# Editing a minibinder against a bacterial VOC family protein

The target, a bacterial VOC family protein: MKPGIRPLRFNHVAFRVSDLDRSLAFYEGVLGFREAFRAERDGKVALVYVQFGPDQFIELFPGGDEGRQPEPSDNGAGYRHFCLTVTDLRATLAYLGTKGVPVGEPFVGTSGALIFFIDDPDGHKIELAEMNAHTTSRQAQARDRWLAEFPDEGWVPG

The starting design, a 68-residue minibinder: GFDLTTKPGLQAYIDFLGYEASDLQSENLRLRRAGLPADDPIIERLDREHRAVVKEQFAAVAAYEALP

Computed backbone of the complex, before any changes:
């Protein structure tokens, strides 16, 4: 039995945002995610979950100051970005371009995936990746090694 | 320097070019968020430099694939 915790999947990340309506316009109106639920504290919105899969969410906390968003330097410890796998990155970028998102030529990341970065309205960096783009793929090799050691793709939930 | 005659050297070069492309994109995103429009000469230069780096990177990928 493999020691350690046995997570089922990555469920969500959370961000403090400076303008909740602007963030919802981006995550829902541009990315096509949908609000799953929200919670209140002291009669005000405390958080909103936007959903992009059965168990996948972005958690948004309103009330952040502009200019205090995380922009970790290359040398600073801290959070960098999260990544979303897409089926067809060039098609995804073409769509995002029609929505005014800054787009350009995708490139090969260190994982071997074809990647491109976008920002949310507060500058939280989002990597978009297409995993099967190149045979130099370290991720594909890592996946193959994982499946060889754990032949059922379904890591069983606790 | 990178040893472009070997797979490990080409991989290191591909990685380096990926970091360069990422850095150019990060600066572009920062300036766009700061309010520079898409047709600002600085943005257009960053886009040109990004395309050039990506072109070189795909050439390095092709060279990597051509080695046994």

The binder lays two helices across a site made mostly of strands and loops. Helix 1 runs from the target's Arg138, past Thr110 and Phe107, to the strand carrying Phe116, Phe117 and Asp119. Helix 2 follows the target's Glu105, Phe107 and Val108, then reaches its loop from His134 to Thr136.

All structures and outcomes here are computed, and none has been confirmed by experiment. Each round edits the template, meaning the best design so far, and is judged against it.

## Round 1: Glu65Ile

The binder's Glu65, near the end of helix 2, rests against the target's Thr135 and hydrogen bonds to it. For Glu65Ile, predicted binding is steady, and the template stays. Isoleucine loses the hydrogen bond and only grazes Thr135, which suggests that this bond contributes little.

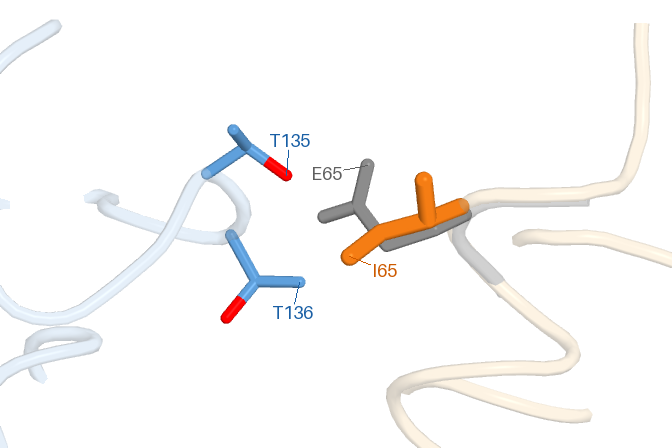
Glu65Ile, with the old side chain in gray, the new one in orange, and the target's Thr135 and Thr136 in blue. These views use one predicted model apiece and draw its polar contacts as dashes; a bond that most other predictions lack is treated as absent in the text.

## Round 2: Glu65Tyr

The same glutamate, partner to the target's Thr135, becomes a large aromatic residue. With Glu65Tyr, modelled binding stays put, and the edit is set aside. Tyrosine hydrogen bonds to Thr135 and to the backbone of both Thr135 and Thr136, and leans on Thr136. These extra loop contacts bring no evident benefit.

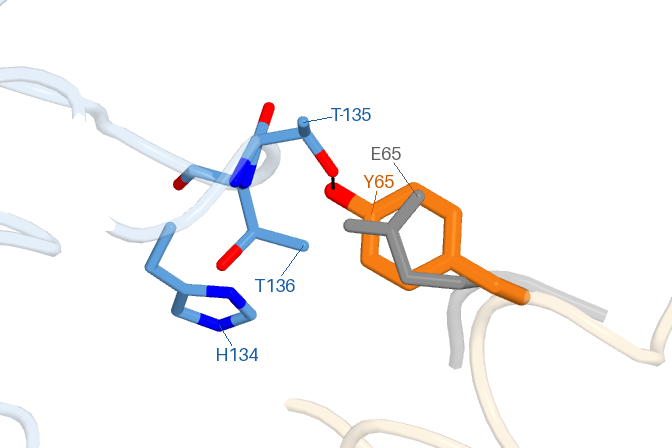
Glu65Tyr beside the target's His134, Thr135 and Thr136.

## Round 3: Gln57Leu

Gln57, on the binder's helix 2, lies against the target's Val108 and hydrogen bonds to its backbone. Introducing Gln57Leu sharply lowers predicted affinity, so glutamine stays. The binder can no longer be placed reliably on the target. Leucine has no side-chain amide, so it probably leaves a polar backbone group on that strand without a partner.

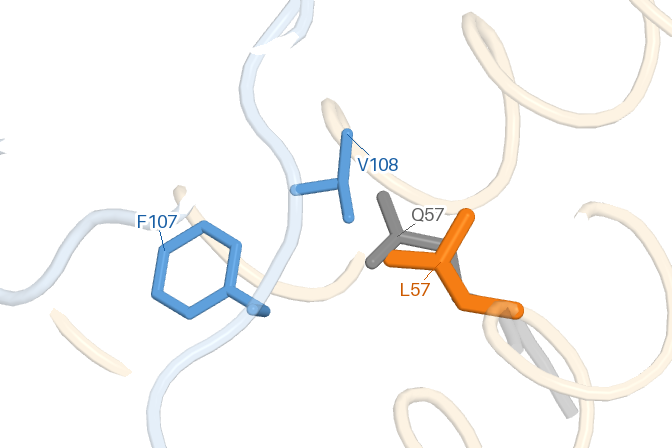
Gln57Leu with the target's Phe107 and Val108.

## Round 4: Val54Phe

One turn earlier, the binder's Val54 sits against the target's Glu105 and Phe107. For Val54Phe, computed binding is far lower, and the edit is dropped. No convincing bound arrangement emerges. The likely trouble is bulk: a rigid ring in place of compact valine could push helix 2 away from the target backbone it bonds to.

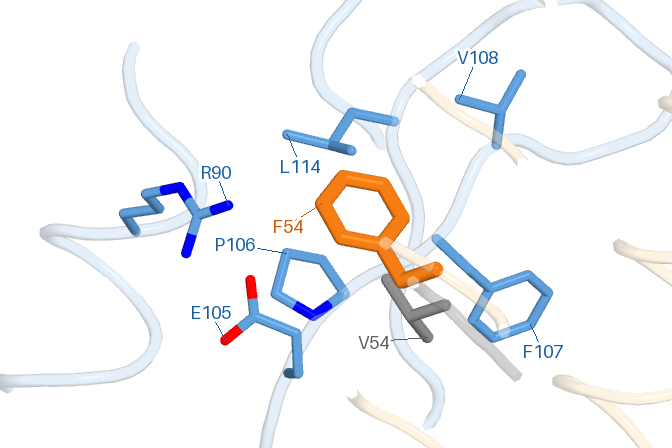
Val54Phe among target residues including Glu105, Pro106, Phe107 and Val108.

## Round 5: Tyr64Met

The binder's Tyr64, on helix 2, touches Thr136 in the target's loop. After Tyr64Met, predicted binding is about the same, and the template keeps tyrosine. Methionine finds no lasting contact, and the binder's Val61 also loses touch with the target's His134. This end of the helix appears to bear little load.

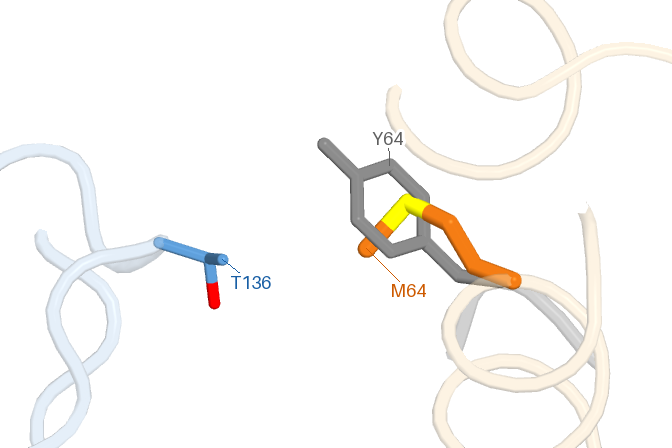
Tyr64Met near the target's Thr136.

## Round 6: Phe58Met

Phe58, on the binder's helix 2, contacts the target's Val108 and His134. Introducing Phe58Met preserves the expected affinity without displacing the template. Methionine keeps Val108 and exchanges His134 for Phe107, so a flexible hydrophobic chain seems able to stand in for the ring.

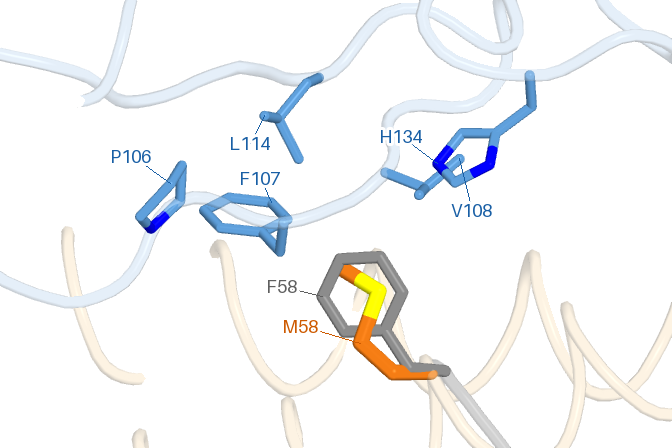
Phe58Met with target residues including Phe107, Val108 and His134.

## Round 7: His50Asn

The binder's His50, on helix 2, hydrogen bonds to the backbone of the target's Glu105 and rests on Phe107. For His50Asn, predicted binding is lower, so histidine stays.

Asparagine only brushes Glu105, and the binder's Val54 comes away from Phe107. New hydrogen bonds from the binder's Arg33 and Glu65, to the target backbone at Asp120 and Thr135 respectively, do not compensate. Histidine probably offers both the reach for its bond and a ring to set against Phe107.

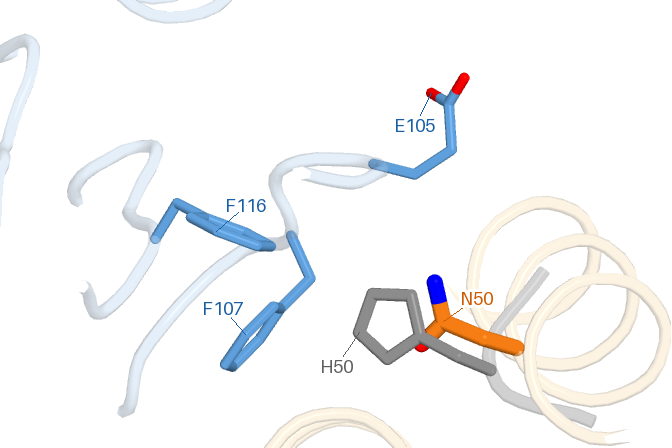
His50Asn with the target's Glu105, Phe107 and Phe116.

## Round 8: Phe58Leu

The binder's Phe58, lying against the target's Val108 and His134, becomes a smaller, branched residue. With Phe58Leu, computed binding holds level, and the template is unchanged. Leucine makes only a glancing contact with Val108, suggesting that close packing here is dispensable.

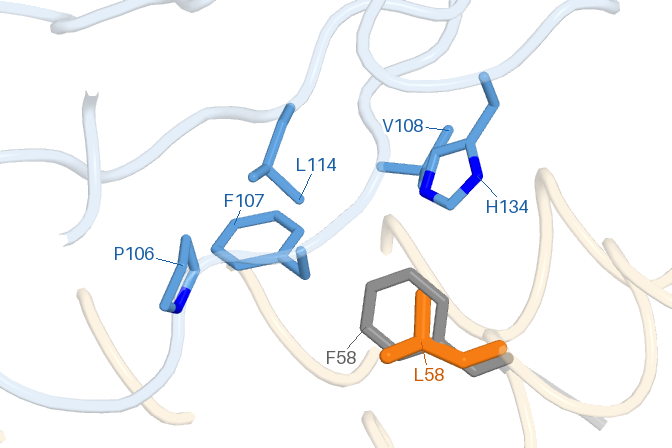
Phe58Leu with target residues including Val108, Leu114 and His134.

## Round 9: Glu65Asp

This edit shortens the binder's Glu65, which bonds to and rests on the target's Thr135, while preserving its charge. Introducing Glu65Asp leaves predicted affinity much as it was, and glutamate remains. Aspartate retains a hydrogen bond to Thr135 but loses the packing, while the binder's Tyr64 picks up the target's His134. Side-chain length seems to matter little here.

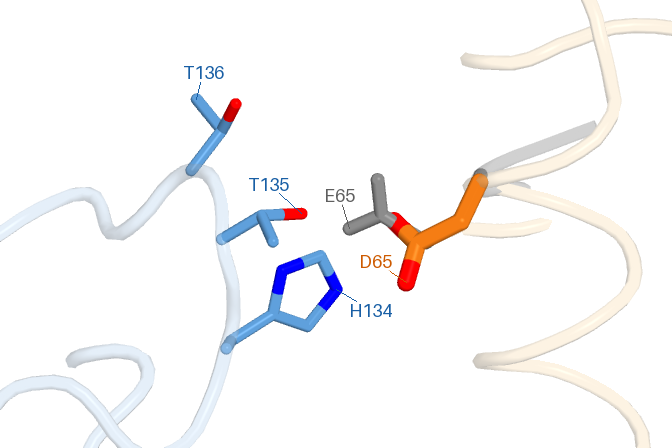
Glu65Asp beside the target's His134, Thr135 and Thr136.

## Round 10: Ala21Leu

On helix 1, the binder's Ala21 presents its methyl group to the target's Phe107. For Ala21Leu, predicted binding is higher, and this design becomes the template.

Leucine also sits on Phe107, and the binder's contacts around that ring shift: Gln25 now reaches it, while Ser22 and Val54 no longer do. The larger nonpolar side chain probably shields more of the aromatic surface from water.

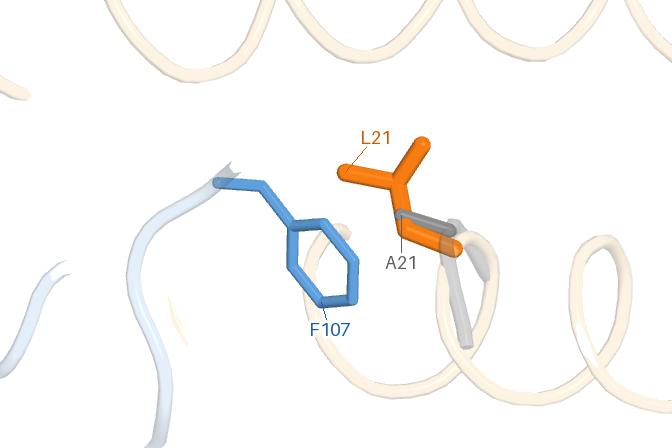
Ala21Leu with the target's Phe107.

## Round 11: Leu21Asp

The binder's new Leu21, resting on the target's Phe107, becomes a short acidic residue. With Leu21Asp, modelled binding falls steeply, so leucine is retained. The binder's position on the target becomes uncertain. Alanine and leucine both offer the ring a nonpolar surface, whereas a carboxylate would presumably have to shed water with nothing to bond to in return.

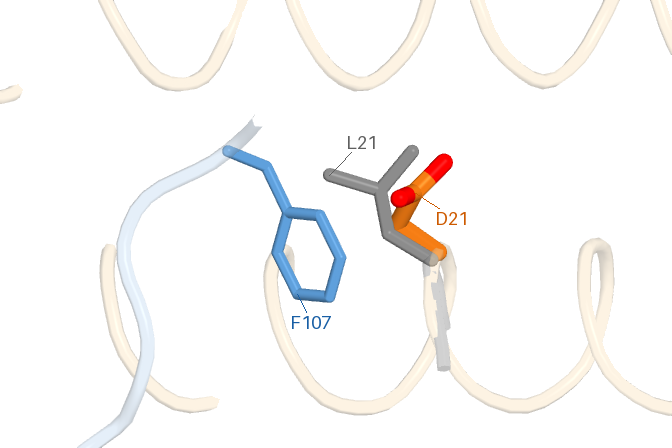
Leu21Asp with the target's Phe107.

## Round 12: Gln25Glu

One turn along helix 1, the binder's Gln25 touches the target's Phe107, Phe116 and Phe117, and hydrogen bonds to the Phe117 backbone. Introducing Gln25Glu greatly lowers expected affinity, and the template stands.

There is no dependable complex to inspect. Glutamate has nearly the shape of glutamine, so the likely cause is chemical: its side chain cannot donate a hydrogen bond, and it brings a charge among aromatic rings.

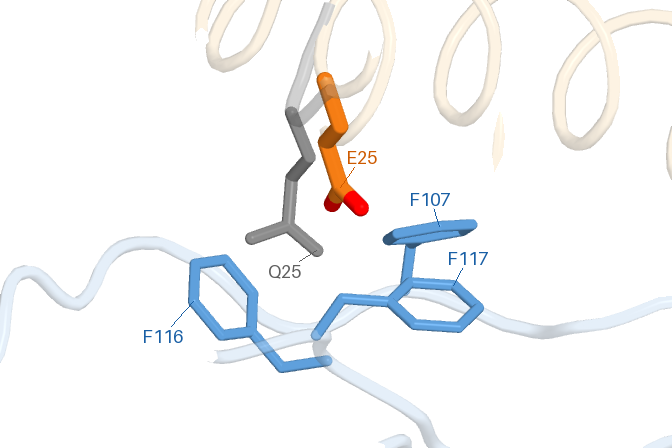
Gln25Glu with the target's Phe107, Phe116 and Phe117.

## Round 13: Glu65Gln

Here the binder's Glu65, hydrogen bonded to the target's Thr135, loses its charge. For Glu65Gln, predicted binding is essentially unchanged, and the edit is not carried forward. Glutamine bonds to the backbone of the target's His134 instead, and the binder's Ser26 loses contact with the target's Pro72. The loop seems to accept varied partners without favoring any.

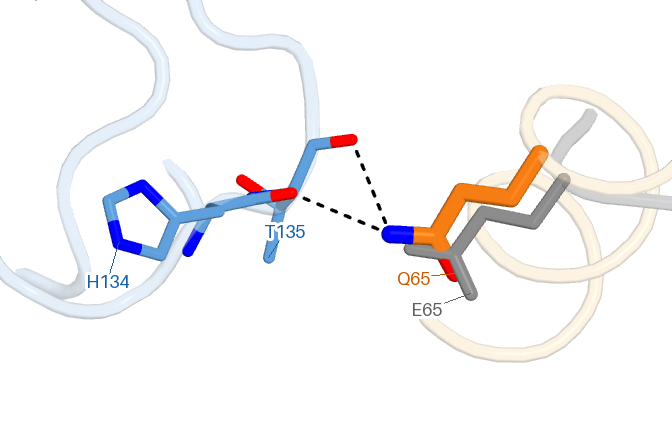
Glu65Gln beside the target's His134 and Thr135.

## Round 14: Gln25Phe

An aromatic ring replaces the binder's Gln25, which lies among the target's Phe107, Phe116 and Phe117 and bonds to the Phe117 backbone. With Gln25Phe, computed binding drops a long way, and the edit is discarded.

The ring contacts the target's Phe117 and Lys125, but the backbone bond is gone. The binder's Leu29 also loses the target's Phe117 and Ile118, and the binder's Arg32 loses Pro102. The added bulk may be levering this stretch of helix 1 off the surface.

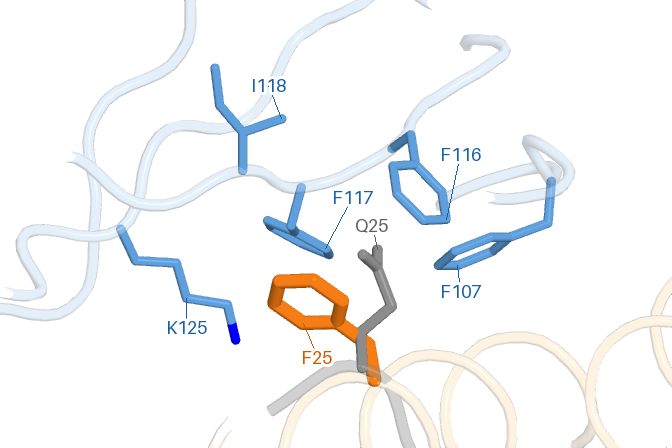
Gln25Phe with target residues including Phe116, Phe117, Ile118 and Lys125.

## Round 15: Gln25Tyr

The binder's Gln25, with its hydrogen bond to the target's Phe117 backbone, now gives way to a ring bearing a hydroxyl. Introducing Gln25Tyr severely reduces predicted affinity, leaving the template as it is. No trustworthy binding geometry results. Tyrosine can donate a hydrogen bond, but its hydroxyl probably lies too far out to replace the amide, and its ring is as bulky as phenylalanine's.

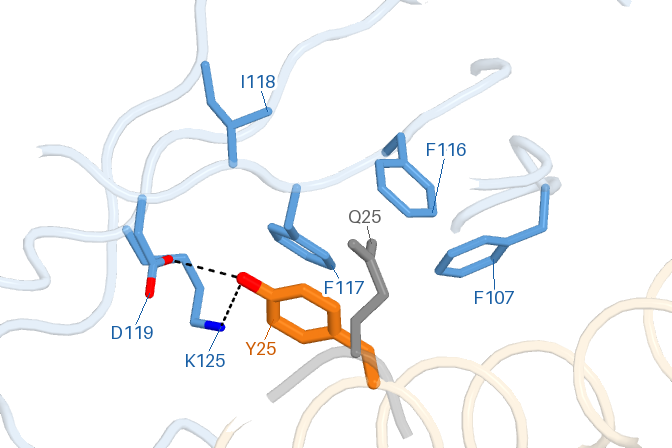
Gln25Tyr with target residues including Phe107, Phe116, Phe117 and Lys125.

## Round 16: Gln25Asn

This edit removes one methylene from the binder's Gln25, the amide that touches the target's Phe107, Phe116 and Phe117. For Gln25Asn, predicted binding is higher, and the template now carries both Leu21 and Asn25.

Asparagine keeps the Phe117 backbone bond and the contacts with Phe116 and Phe117, but gives up Phe107. The contacts alone do not explain the gain. Perhaps a shorter amide makes the same bond with less flexibility to lose.

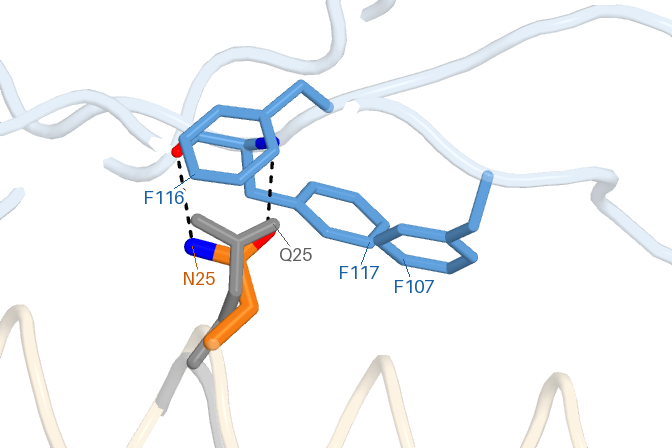
Gln25Asn with the target's Phe107, Phe116 and Phe117.

## Round 17: Gly18Met

The binder's Gly18, on helix 1, has no side chain and only skims the target's Phe107 and Val108. With Gly18Met, modelled binding stays put, and the template keeps glycine. Methionine reaches the target's Phe107, Gly109 and Thr110, so there is room for it, but the cost of ordering a flexible chain may offset the added contact.

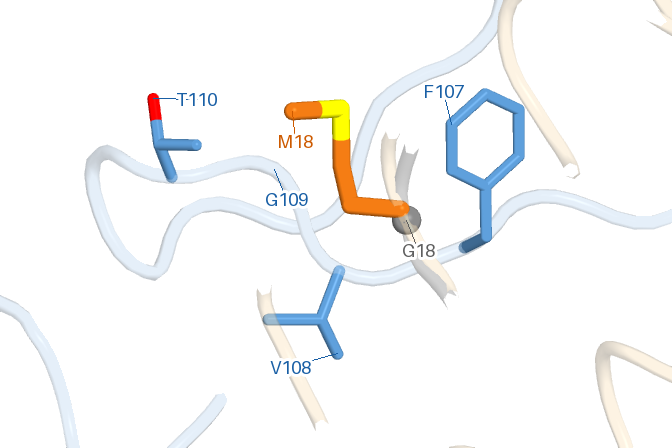
Gly18Met with the target's Phe107, Val108, Gly109 and Thr110.

## What this target wants from a binder

The best design overall carries Ala21Leu and Gln25Asn. It is predicted to bind far better than the starting design, and its interface is modelled with confidence.

Its sequence: GFDLTTKPGLQAYIDFLGYELSDLNSENLRLRRAGLPADDPIIERLDREHRAVVKEQFAAVAAYEALP

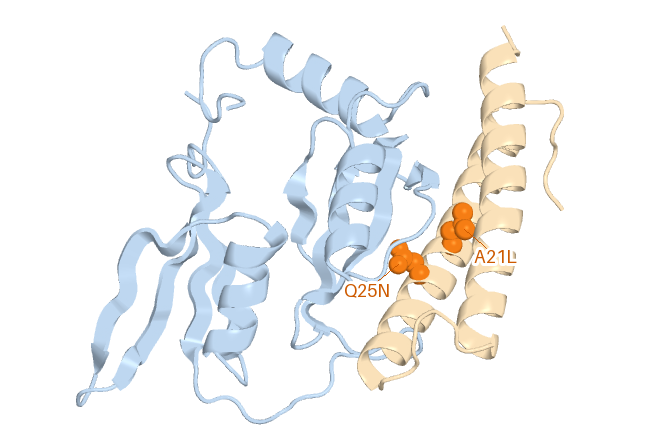
The final complex, with the target in pale blue, the binder in pale orange, and the side chains changed by Ala21Leu and Gln25Asn as orange spheres.

The predictions favor a binder that covers the target's Phe107 and hydrogen bonds to the nearby backbone. On the binder's helix 1, that means a nonpolar residue at position 21, where leucine outperforms alanine, and a neutral amide at position 25, preferably asparagine, to meet the target's Phe117 backbone. On helix 2, they favor keeping His50 and Gln57, which bond to the target backbone at Glu105 and Val108, with compact Val54 between them.

The binder edits they disfavor fall in this same patch: an acid at 21 or 25, an aromatic ring at 25 or 54, leucine at 57 and, less severely, asparagine at 50. Even among the target's phenylalanines, a well-placed amide can be predicted to serve much better than another ring.

Binder positions 18, 58, 64 and 65 tolerate the edits tried, with no predicted gain even where contacts are added. The final model also has salt bridges from the binder's Asp15 and Arg30 to the target's Arg138 and Glu71, but no round tests their worth. The clearest predicted preference is for nonpolar cover over the target's Phe107, flanked by hydrogen-bonding side chains of the length needed to meet its backbone.